Substitutions in a nanobody against peptidyl-prolyl cis-trans isomerase C

The site on peptidyl-prolyl cis-trans isomerase C poses a problem of mixed chemistry. Aliphatic, aromatic and sulfur-containing side chains lie among histidines, glutamines and basic residues, so a binder has to cover nonpolar surface while leaving polar groups with a partner or with access to water.

Target sequence: MAKTAAALHILVKEEKLALDLLEQIKNGADFGKLAKKHSICPSGKRGGDLGEFRQGQMVPAFDKVVFSCPVLEPTGPLHTQFGYHIIKVLYRN

Starting nanobody: QLQLVESGGGLVQAGGSMRLSCAASRNIDLYLMGWHRQAPGKQRELVAKILGDVTDYADSVKGRFTISRDNTKNTVYLQMNSLKVEDTAVYYCAAENVLSLRTYWGQGTQVTVSS

Modelled complex:
């Protein structure tokens, strides 16, 4: 059976900014507000909401983290050619 | 599975203008959108790309071409001004998902610039 998850996402160009945002979120900052302010991905305008997705739909590095990390804890930064990604899993089914 | 359909190509005289459109079958919020072109006997080359509000252009088209997007219509545009004969090519819309890294291509639209 295919597993699913829902998550929030931030994409930024600079590693230093990604690390700063990750620390702020770990210290209680609102993920969605930071996504609206900083994310270069258009989903940032909706607080980074990715909706629900199936296991295997992301690249392996993201997929592994998303389906193993503690729910509601931010993860990252994960690096791709697009920049640095922060993901927070909201739930898994 | 993202489908991309280009439109707006055709014949235009040098110095003229043309606007290409690329309609996506679903929202493009997670995609780097781009236009590429391939002239006869040449390799496909990037023309312009856009992610959110960030744009980038090939040097050969800077100042003449503008990429834009309308997320409410899931559509990306390429406004081409001051067209030159060397802009003659098949123009392809491309979308790269920022999380899966998969790339989707349209079938292309011919742009022919006559002197």
């Amino acid at each position: 059976m295919a597993k699913t998850a829902a998550a929030l996402h931030i994409l930024v160009k600079e590693e230093k900014l990604a690390l700063d945002l990750l620390e702020q979120i770990k210290n209680g900052a609102d993920f969605g507000k930071l996504a609206k302010k900083h994310s270069i991905c258009p989903s940032g305008k909706r607080g980074g909401d990715l909706g629900e997705f199936r296991q295997g739909q992301m690249v392996p590095a993201f997929d592994k983290v998303v389906f193993s990390c503690p729910v509601l804890e931010p993860t990252g930064p994960l690096h791709t050619q697009f920049g640095y990604h922060i993901i927070k899993v909201l739930y898994r089914n | 599975q993202l489908q991309l359909v280009e439109s707006g190509g055709g014949l235009v005289q040098a110095g003229g203008s043309m606007r290409l459109s690329c309609a996506a079958s679903r929202n493009i919020d997670l995609y780097l959108m781009g236009w590429h072109r391939q002239a006869p006997g040449k390799q496909r080359e990037l023309v312009a790309k856009i992610l959110g509000d960030v744009t980038d252009y090939a040097d050969s088209v800077k100042g003449r071409f503008t990429i834009s997007r309308d997320n409410t219509k899931n559509t990306v545009y390429l406004q081409m001004n001051s067209l030159k004969v060397e802009d003659t090519a098949v123009y392809y819309c491309a979308a790269e998902n920022v999380l899966s890294l998969r790339t989707y291509w349209g079938q292309g639209t011919q742009v022919t610039v006559s002197s």

All structures and binding outcomes here come from computation, and none is measured. Residues are numbered sequentially along each chain, not by an antibody scheme, and every substitution is in the nanobody.

1. N97H changes a CDR3 asparagine that only grazes the target's Phe82. The substitution is predicted to strengthen binding and is carried forward. His97 packs against target Met58, and its neighbors gain contacts: Val98 with target Cys41, Leu99 with target His85, and Ser100 with target Met58. The imidazole ring may help seat the whole loop.

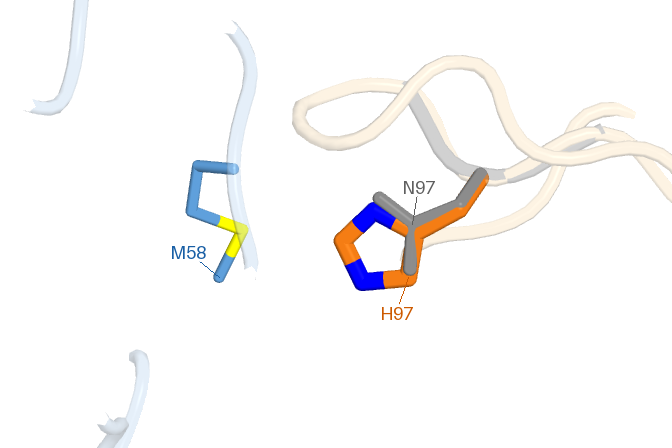
Close-up of N97H, with the old side chain in gray, the new one in orange and target Met58 in blue. Each close-up shows one of several predicted models, with close polar atoms joined by dashes; the text counts only contacts that most of the models share.

2. L99I alters a CDR3 leucine that sits among target His9, Leu50, Met58, Phe62 and His85, its backbone hydrogen-bonded to that of target Val59. Computed binding goes down. Ile99 loses the hydrogen bond and His85, while binder His97 and Val98 leave target Met58 and Cys41, respectively. Isoleucine branches at the beta carbon, next to the backbone, which probably shifts the loop.

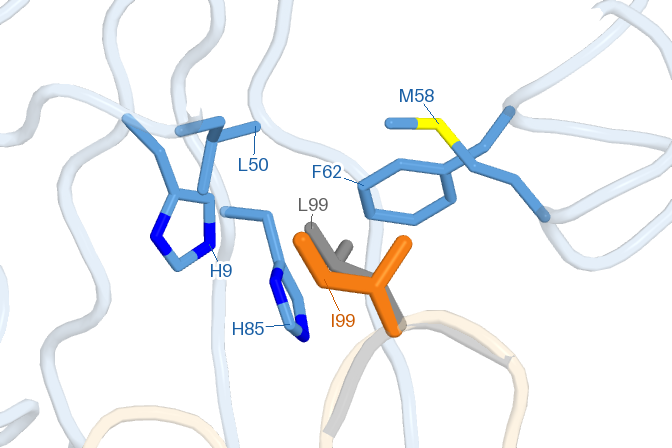
L99I among target His9, Leu50, Met58, Phe62 and His85.

3. L30W puts tryptophan in place of a CDR1 leucine resting on target Leu50. This is predicted to be severely damaging. The nanobody has no reliable placement, so new contacts cannot be assigned. The indole may be too large for the space.

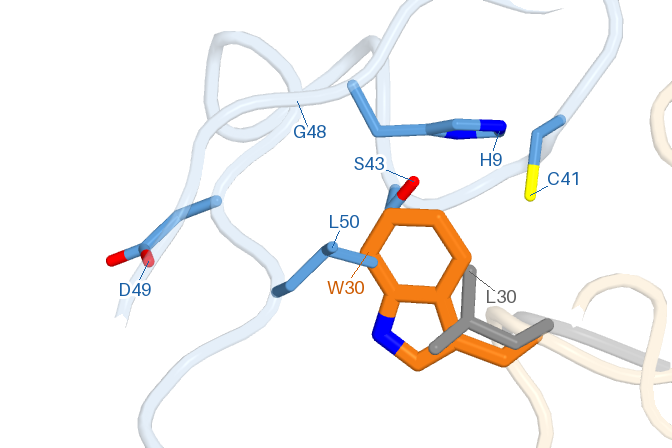
L30W with nearby target residues, including His9, Cys41 and Leu50.

4. H97V replaces the CDR3 histidine lying against target Met58. Computed binding falls sharply, and the bound arrangement becomes uncertain. Asparagine and histidine are both polar and unbranched at the beta carbon, so valine may disturb a loop shape that they allow.

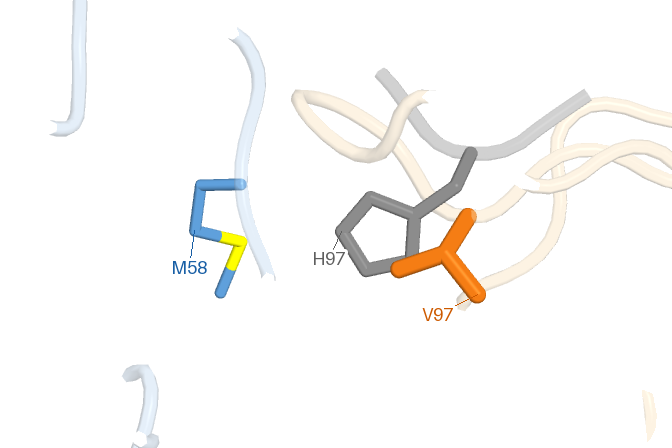
H97V beside target Met58.

5. R102G removes a CDR3 side chain that just brushes target Gly56. The change is predicted to destabilize the complex. Gly102 makes no lasting contact. Binder Leu99 loses target Met58 and binder Leu101 loses target Phe82, although binder Leu30 gains target Ser43. Glycine's flexibility plausibly loosens CDR3.

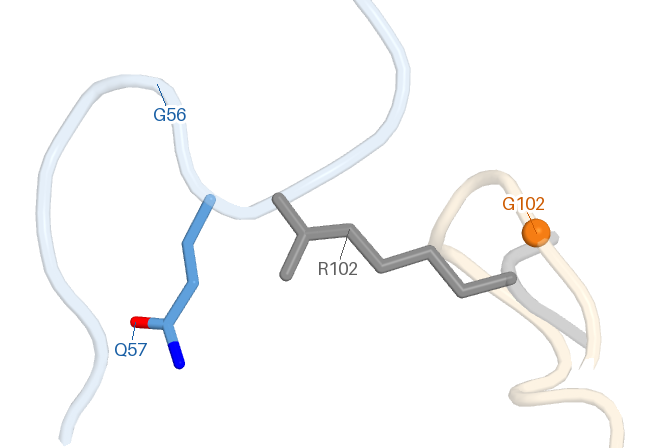
R102G near target Gly56 and Gln57.

6. E96S and L99I come together in CDR3. Glu96 hydrogen-bonds to target Gln81 and lies against Phe82, while Leu99 fills the pocket around target Met58 and Phe62. The pair is predicted to be very harmful, and no dependable complex emerges. L99I alone costs less, which suggests that shortening Glu96 adds to the damage, at least alongside Ile99.

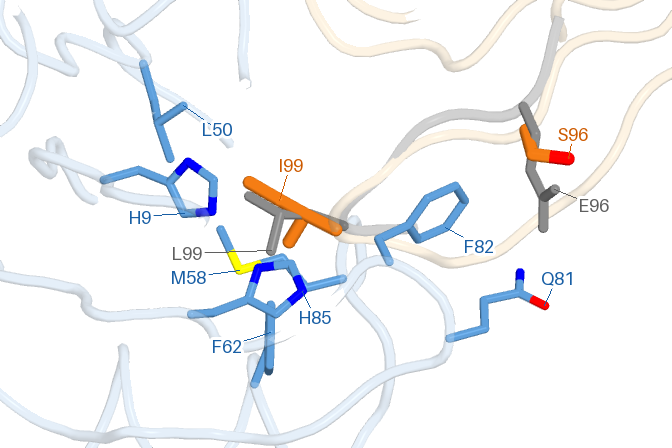
E96S and L99I with target residues including Met58, Phe62, Gln81 and Phe82.

7. L99V shortens the leucine in that same pocket, where it also bonds to the backbone of target Val59. Binding is predicted to weaken. Val99 keeps target His9, Met58 and Phe62 but loses Leu50, His85 and the hydrogen bond. Binder His97, Val98 and Ser100 also shed contacts, though binder Leu30 gains target Ser43. Valine shares isoleucine's beta branch, again suggesting a mismatch of shape.

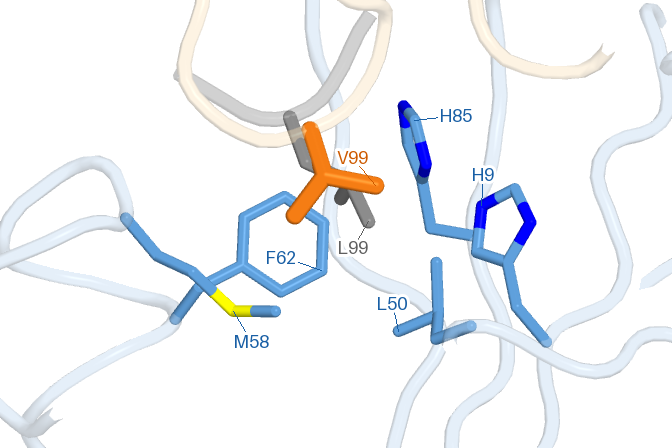
L99V among target His9, Leu50, Met58, Phe62 and His85.

8. V98I and L101F enlarge two CDR3 residues: Val98 touches target Cys41 and Phe82, and Leu101 touches target Val59 and Phe82. Computed binding goes up, and both join N97H in the best design so far. Ile98 keeps the same partners, while Phe101 adds target Thr80 and Gln81. Binder Asp29, Leu51 and His97 lose target Ser43, Ile40 and Met58, respectively. Broader packing around target Phe82 probably outweighs those losses, but neither substitution can be credited alone.

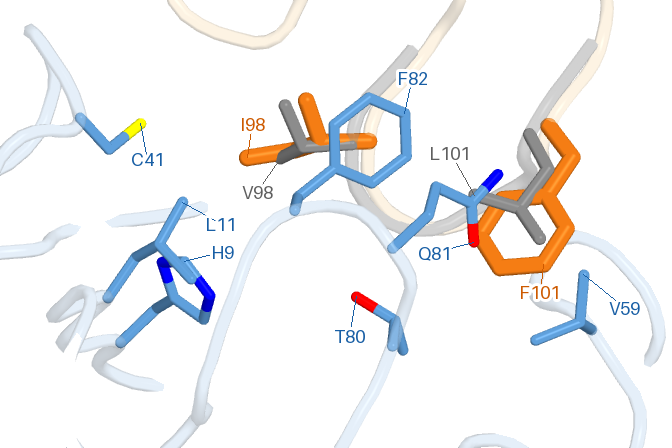
V98I and L101F with target residues including Cys41, Val59, Thr80, Gln81 and Phe82.

9. H97V returns in this new background, where His97 only skims target Phe82. It is predicted to destabilize the complex greatly, leaving no trustworthy binding geometry. Since the histidine now has so little contact to lose, a role in shaping CDR3 seems the likelier explanation.

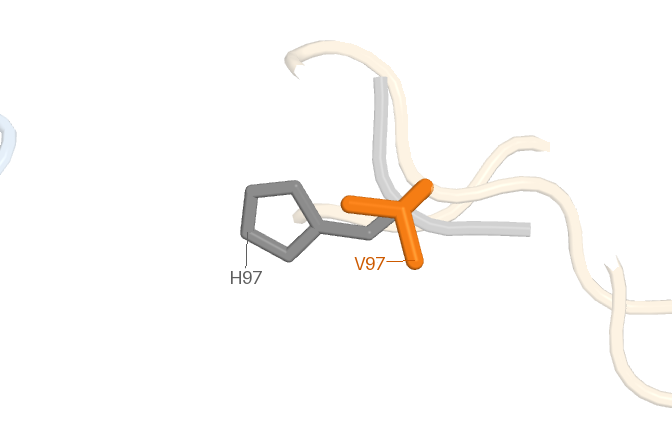
H97V, with no target residue close enough to be drawn.

10. D29L replaces a CDR1 aspartate that packs against target Pro42 and forms a salt bridge with target Arg46. The substitution is predicted to be harmful. Leu29 touches both residues but cannot pair with the arginine's positive charge, which is the likely cost.

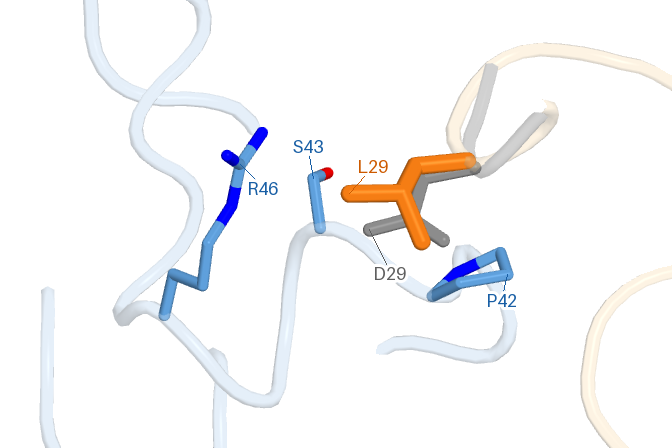
D29L beside target Pro42, Ser43 and Arg46.

11. E96R reverses the charge of the CDR3 glutamate that hydrogen-bonds to target Gln81 and leans on Phe82. It is predicted to be tolerated, with little change, and is not kept. Arg96 retains Phe82 but lacks the hydrogen bond, and binder Phe101 loses target Gln81. A long side chain against the aromatic ring may matter more than charge, consistent with the result for serine in design 6.

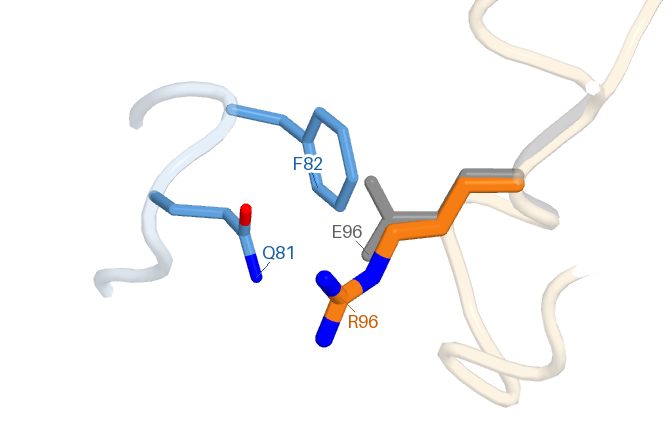
E96R beside target Gln81 and Phe82.

12. D29Q and I98W change the CDR1 partner of target Pro42 and Arg46 and the CDR3 partner of target Cys41 and Phe82. Computed binding drops steeply, and the nanobody cannot be placed with confidence. Glutamine removes a charge and tryptophan may crowd the interface, but their effects cannot be separated.

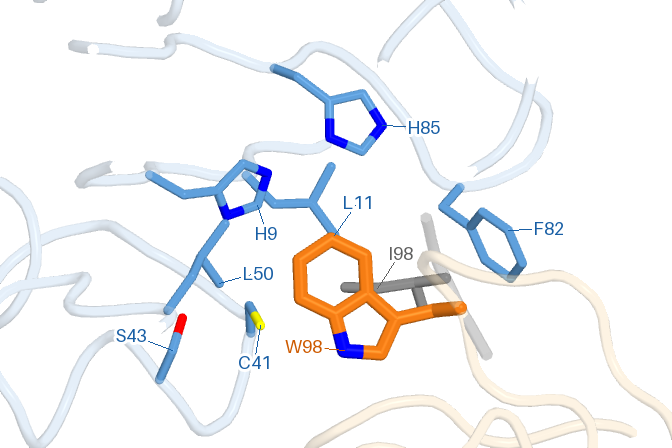
I98W with target residues including His9, Cys41, Phe82 and His85.

13. D29F puts an aromatic ring where the aspartate meets target Pro42 and pairs with Arg46. This is predicted to weaken binding. Phe29 lies against both residues, as leucine does in design 10, so even a larger nonpolar surface seems unable to replace the salt bridge.

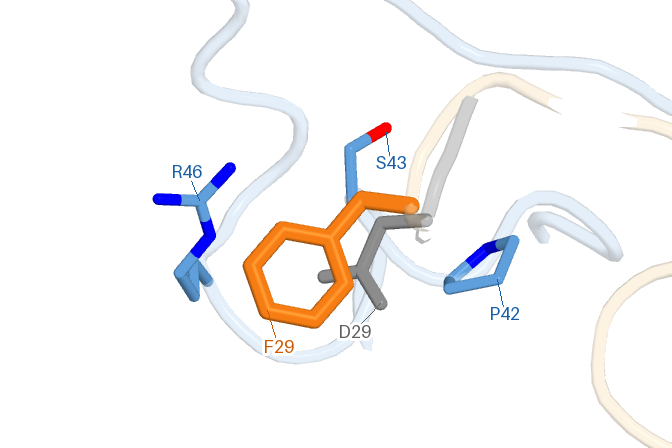
D29F beside target Pro42, Ser43 and Arg46.

14. L32E introduces a charge at a CDR1 leucine that contacts target Phe82. The substitution is predicted to be advantageous and enters the best design so far. Glu32 still packs against Phe82, and binder Leu51 now reaches that ring too. Glutamate's methylenes could cover the ring while its carboxylate stays solvated, but the contacts do not clearly explain the gain.

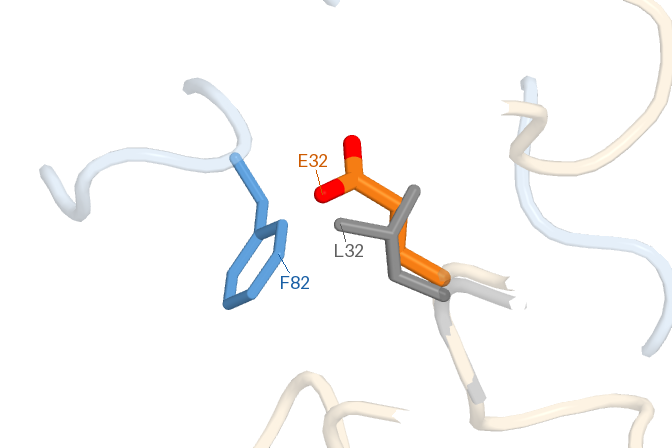
L32E beside target Phe82.

15. E32V and D53W replace that glutamate on target Phe82 and a CDR2 aspartate with no persistent target contact. Together they are predicted to be damaging. Val32 stays on Phe82, Trp53 reaches target Ile40, and binder Leu51 moves from Phe82 to Ile40. Losing Glu32 may undo the previous gain, although the tryptophan could also be responsible.

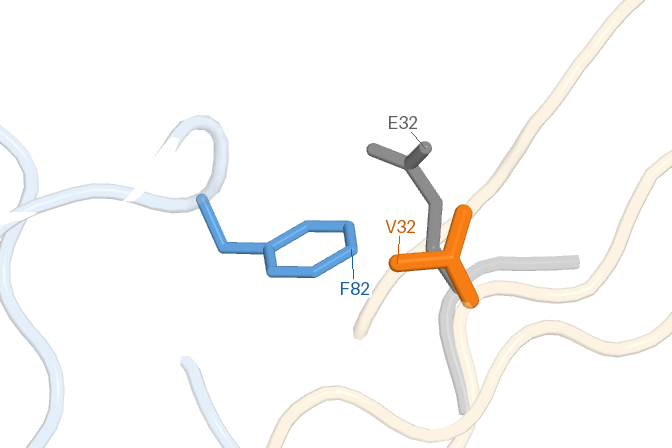
E32V beside target Phe82.

16. L99I is repeated, with Leu99 now touching target Leu50, Met58 and Phe62 and bonding to the Val59 backbone. Computed binding decreases. This time Ile99 keeps the hydrogen bond and trades target Leu50 for His9. No single lost contact accounts for every result at this position, so the pocket probably prefers leucine's overall shape.

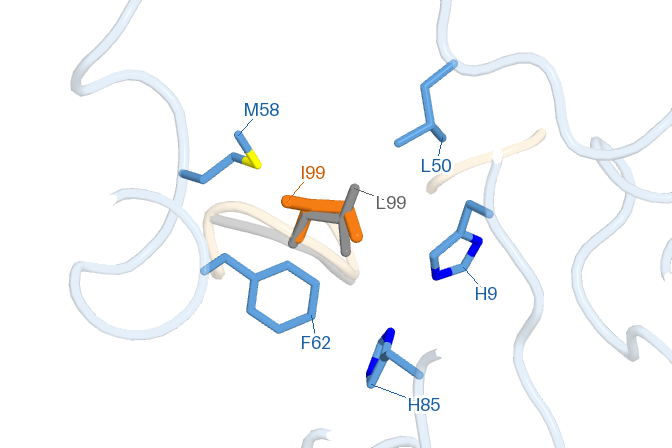
L99I among target His9, Leu50, Met58, Phe62 and His85.

17. S100N lengthens a CDR3 serine in light contact with target Gln57, Met58 and Val59. The change is predicted to be harmless but brings no clear gain, so serine stays. Asn100 hydrogen-bonds to the Gln57 backbone and packs against Met58. The new bond may only repay the cost of removing water from the amide.

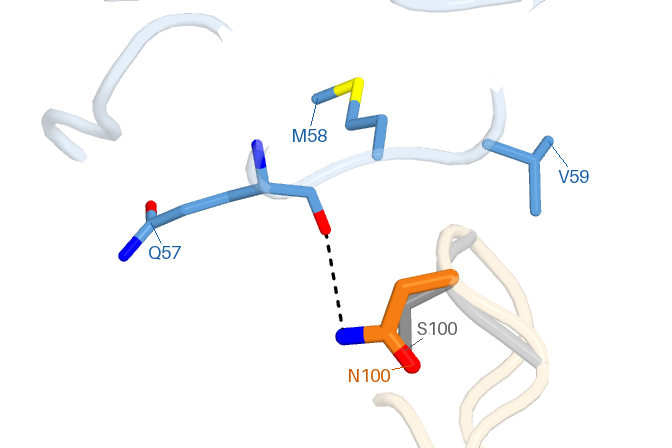
S100N near target Gln57, Met58 and Val59.

18. L51I swaps a CDR2 leucine on target Phe82 for its isomer. Computed binding is about the same, and leucine is retained. Ile51 keeps Phe82 and adds target Leu11 and Ile40, but these contacts may be too peripheral to matter.

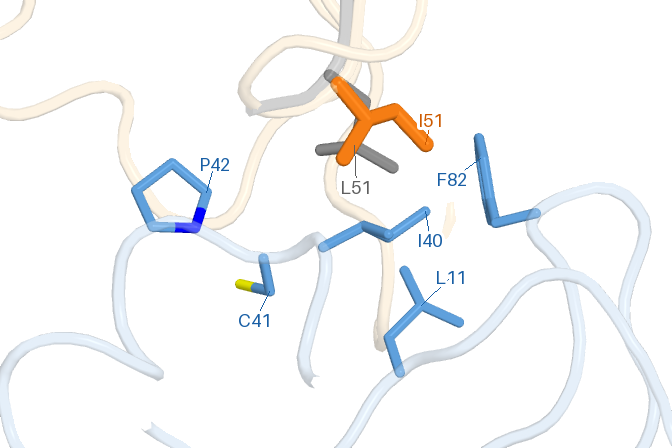
L51I with target residues including Leu11, Ile40 and Phe82.

19. S100T adds a methyl group to the serine that skirts target Gln57, Met58 and Val59. It is predicted to be neutral and is not carried forward. Thr100 rests against Gln57. Together with S100N, this suggests a permissive position for small polar residues.

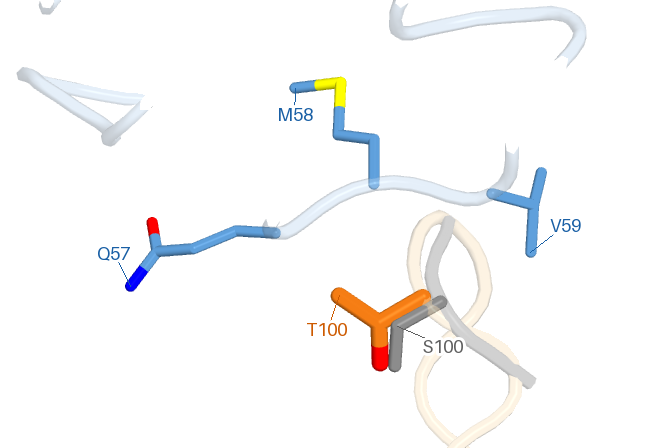
S100T near target Gln57, Met58 and Val59.

The best design overall is design 14, which carries L32E, N97H, V98I and L101F. It is predicted to bind far better than the starting nanobody, and its interface is modelled with confidence.

Final nanobody: QLQLVESGGGLVQAGGSMRLSCAASRNIDLYEMGWHRQAPGKQRELVAKILGDVTDYADSVKGRFTISRDNTKNTVYLQMNSLKVEDTAVYYCAAEHILSFRTYWGQGTQVTVSS

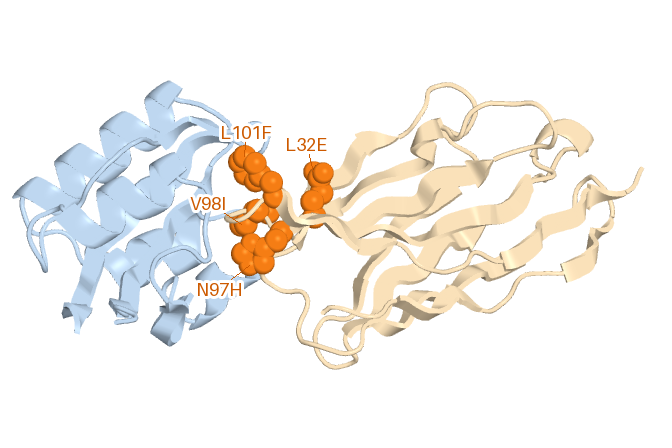
The whole final complex, with the target in pale blue, the binder in pale orange and the side chains that differ from the start as orange spheres.

The predictions favor a binder whose CDR3 carries most of the interface. Position 99 suits leucine, which fits among target Leu50, Met58 and Phe62 and makes a backbone hydrogen bond to target Val59. Binder Ile98 and Phe101, favored as a pair, surround target Phe82 along with binder Glu32, Leu51 and a long side chain of either charge at 96. Histidine is preferred at 97, probably for loop shape. In CDR1, the predictions favor aspartate at 29 opposite target Arg46, leucine at 30 against target Leu50, and glutamate over leucine at 32.

They disfavor beta-branched residues at binder positions 97 and 99, nonpolar residues at 29, glycine at 102, and tryptophan at 30 and possibly 98. Positions 51 and 100 accept conservative substitutions, but the extra contacts made there bring no clear predicted gain in binding.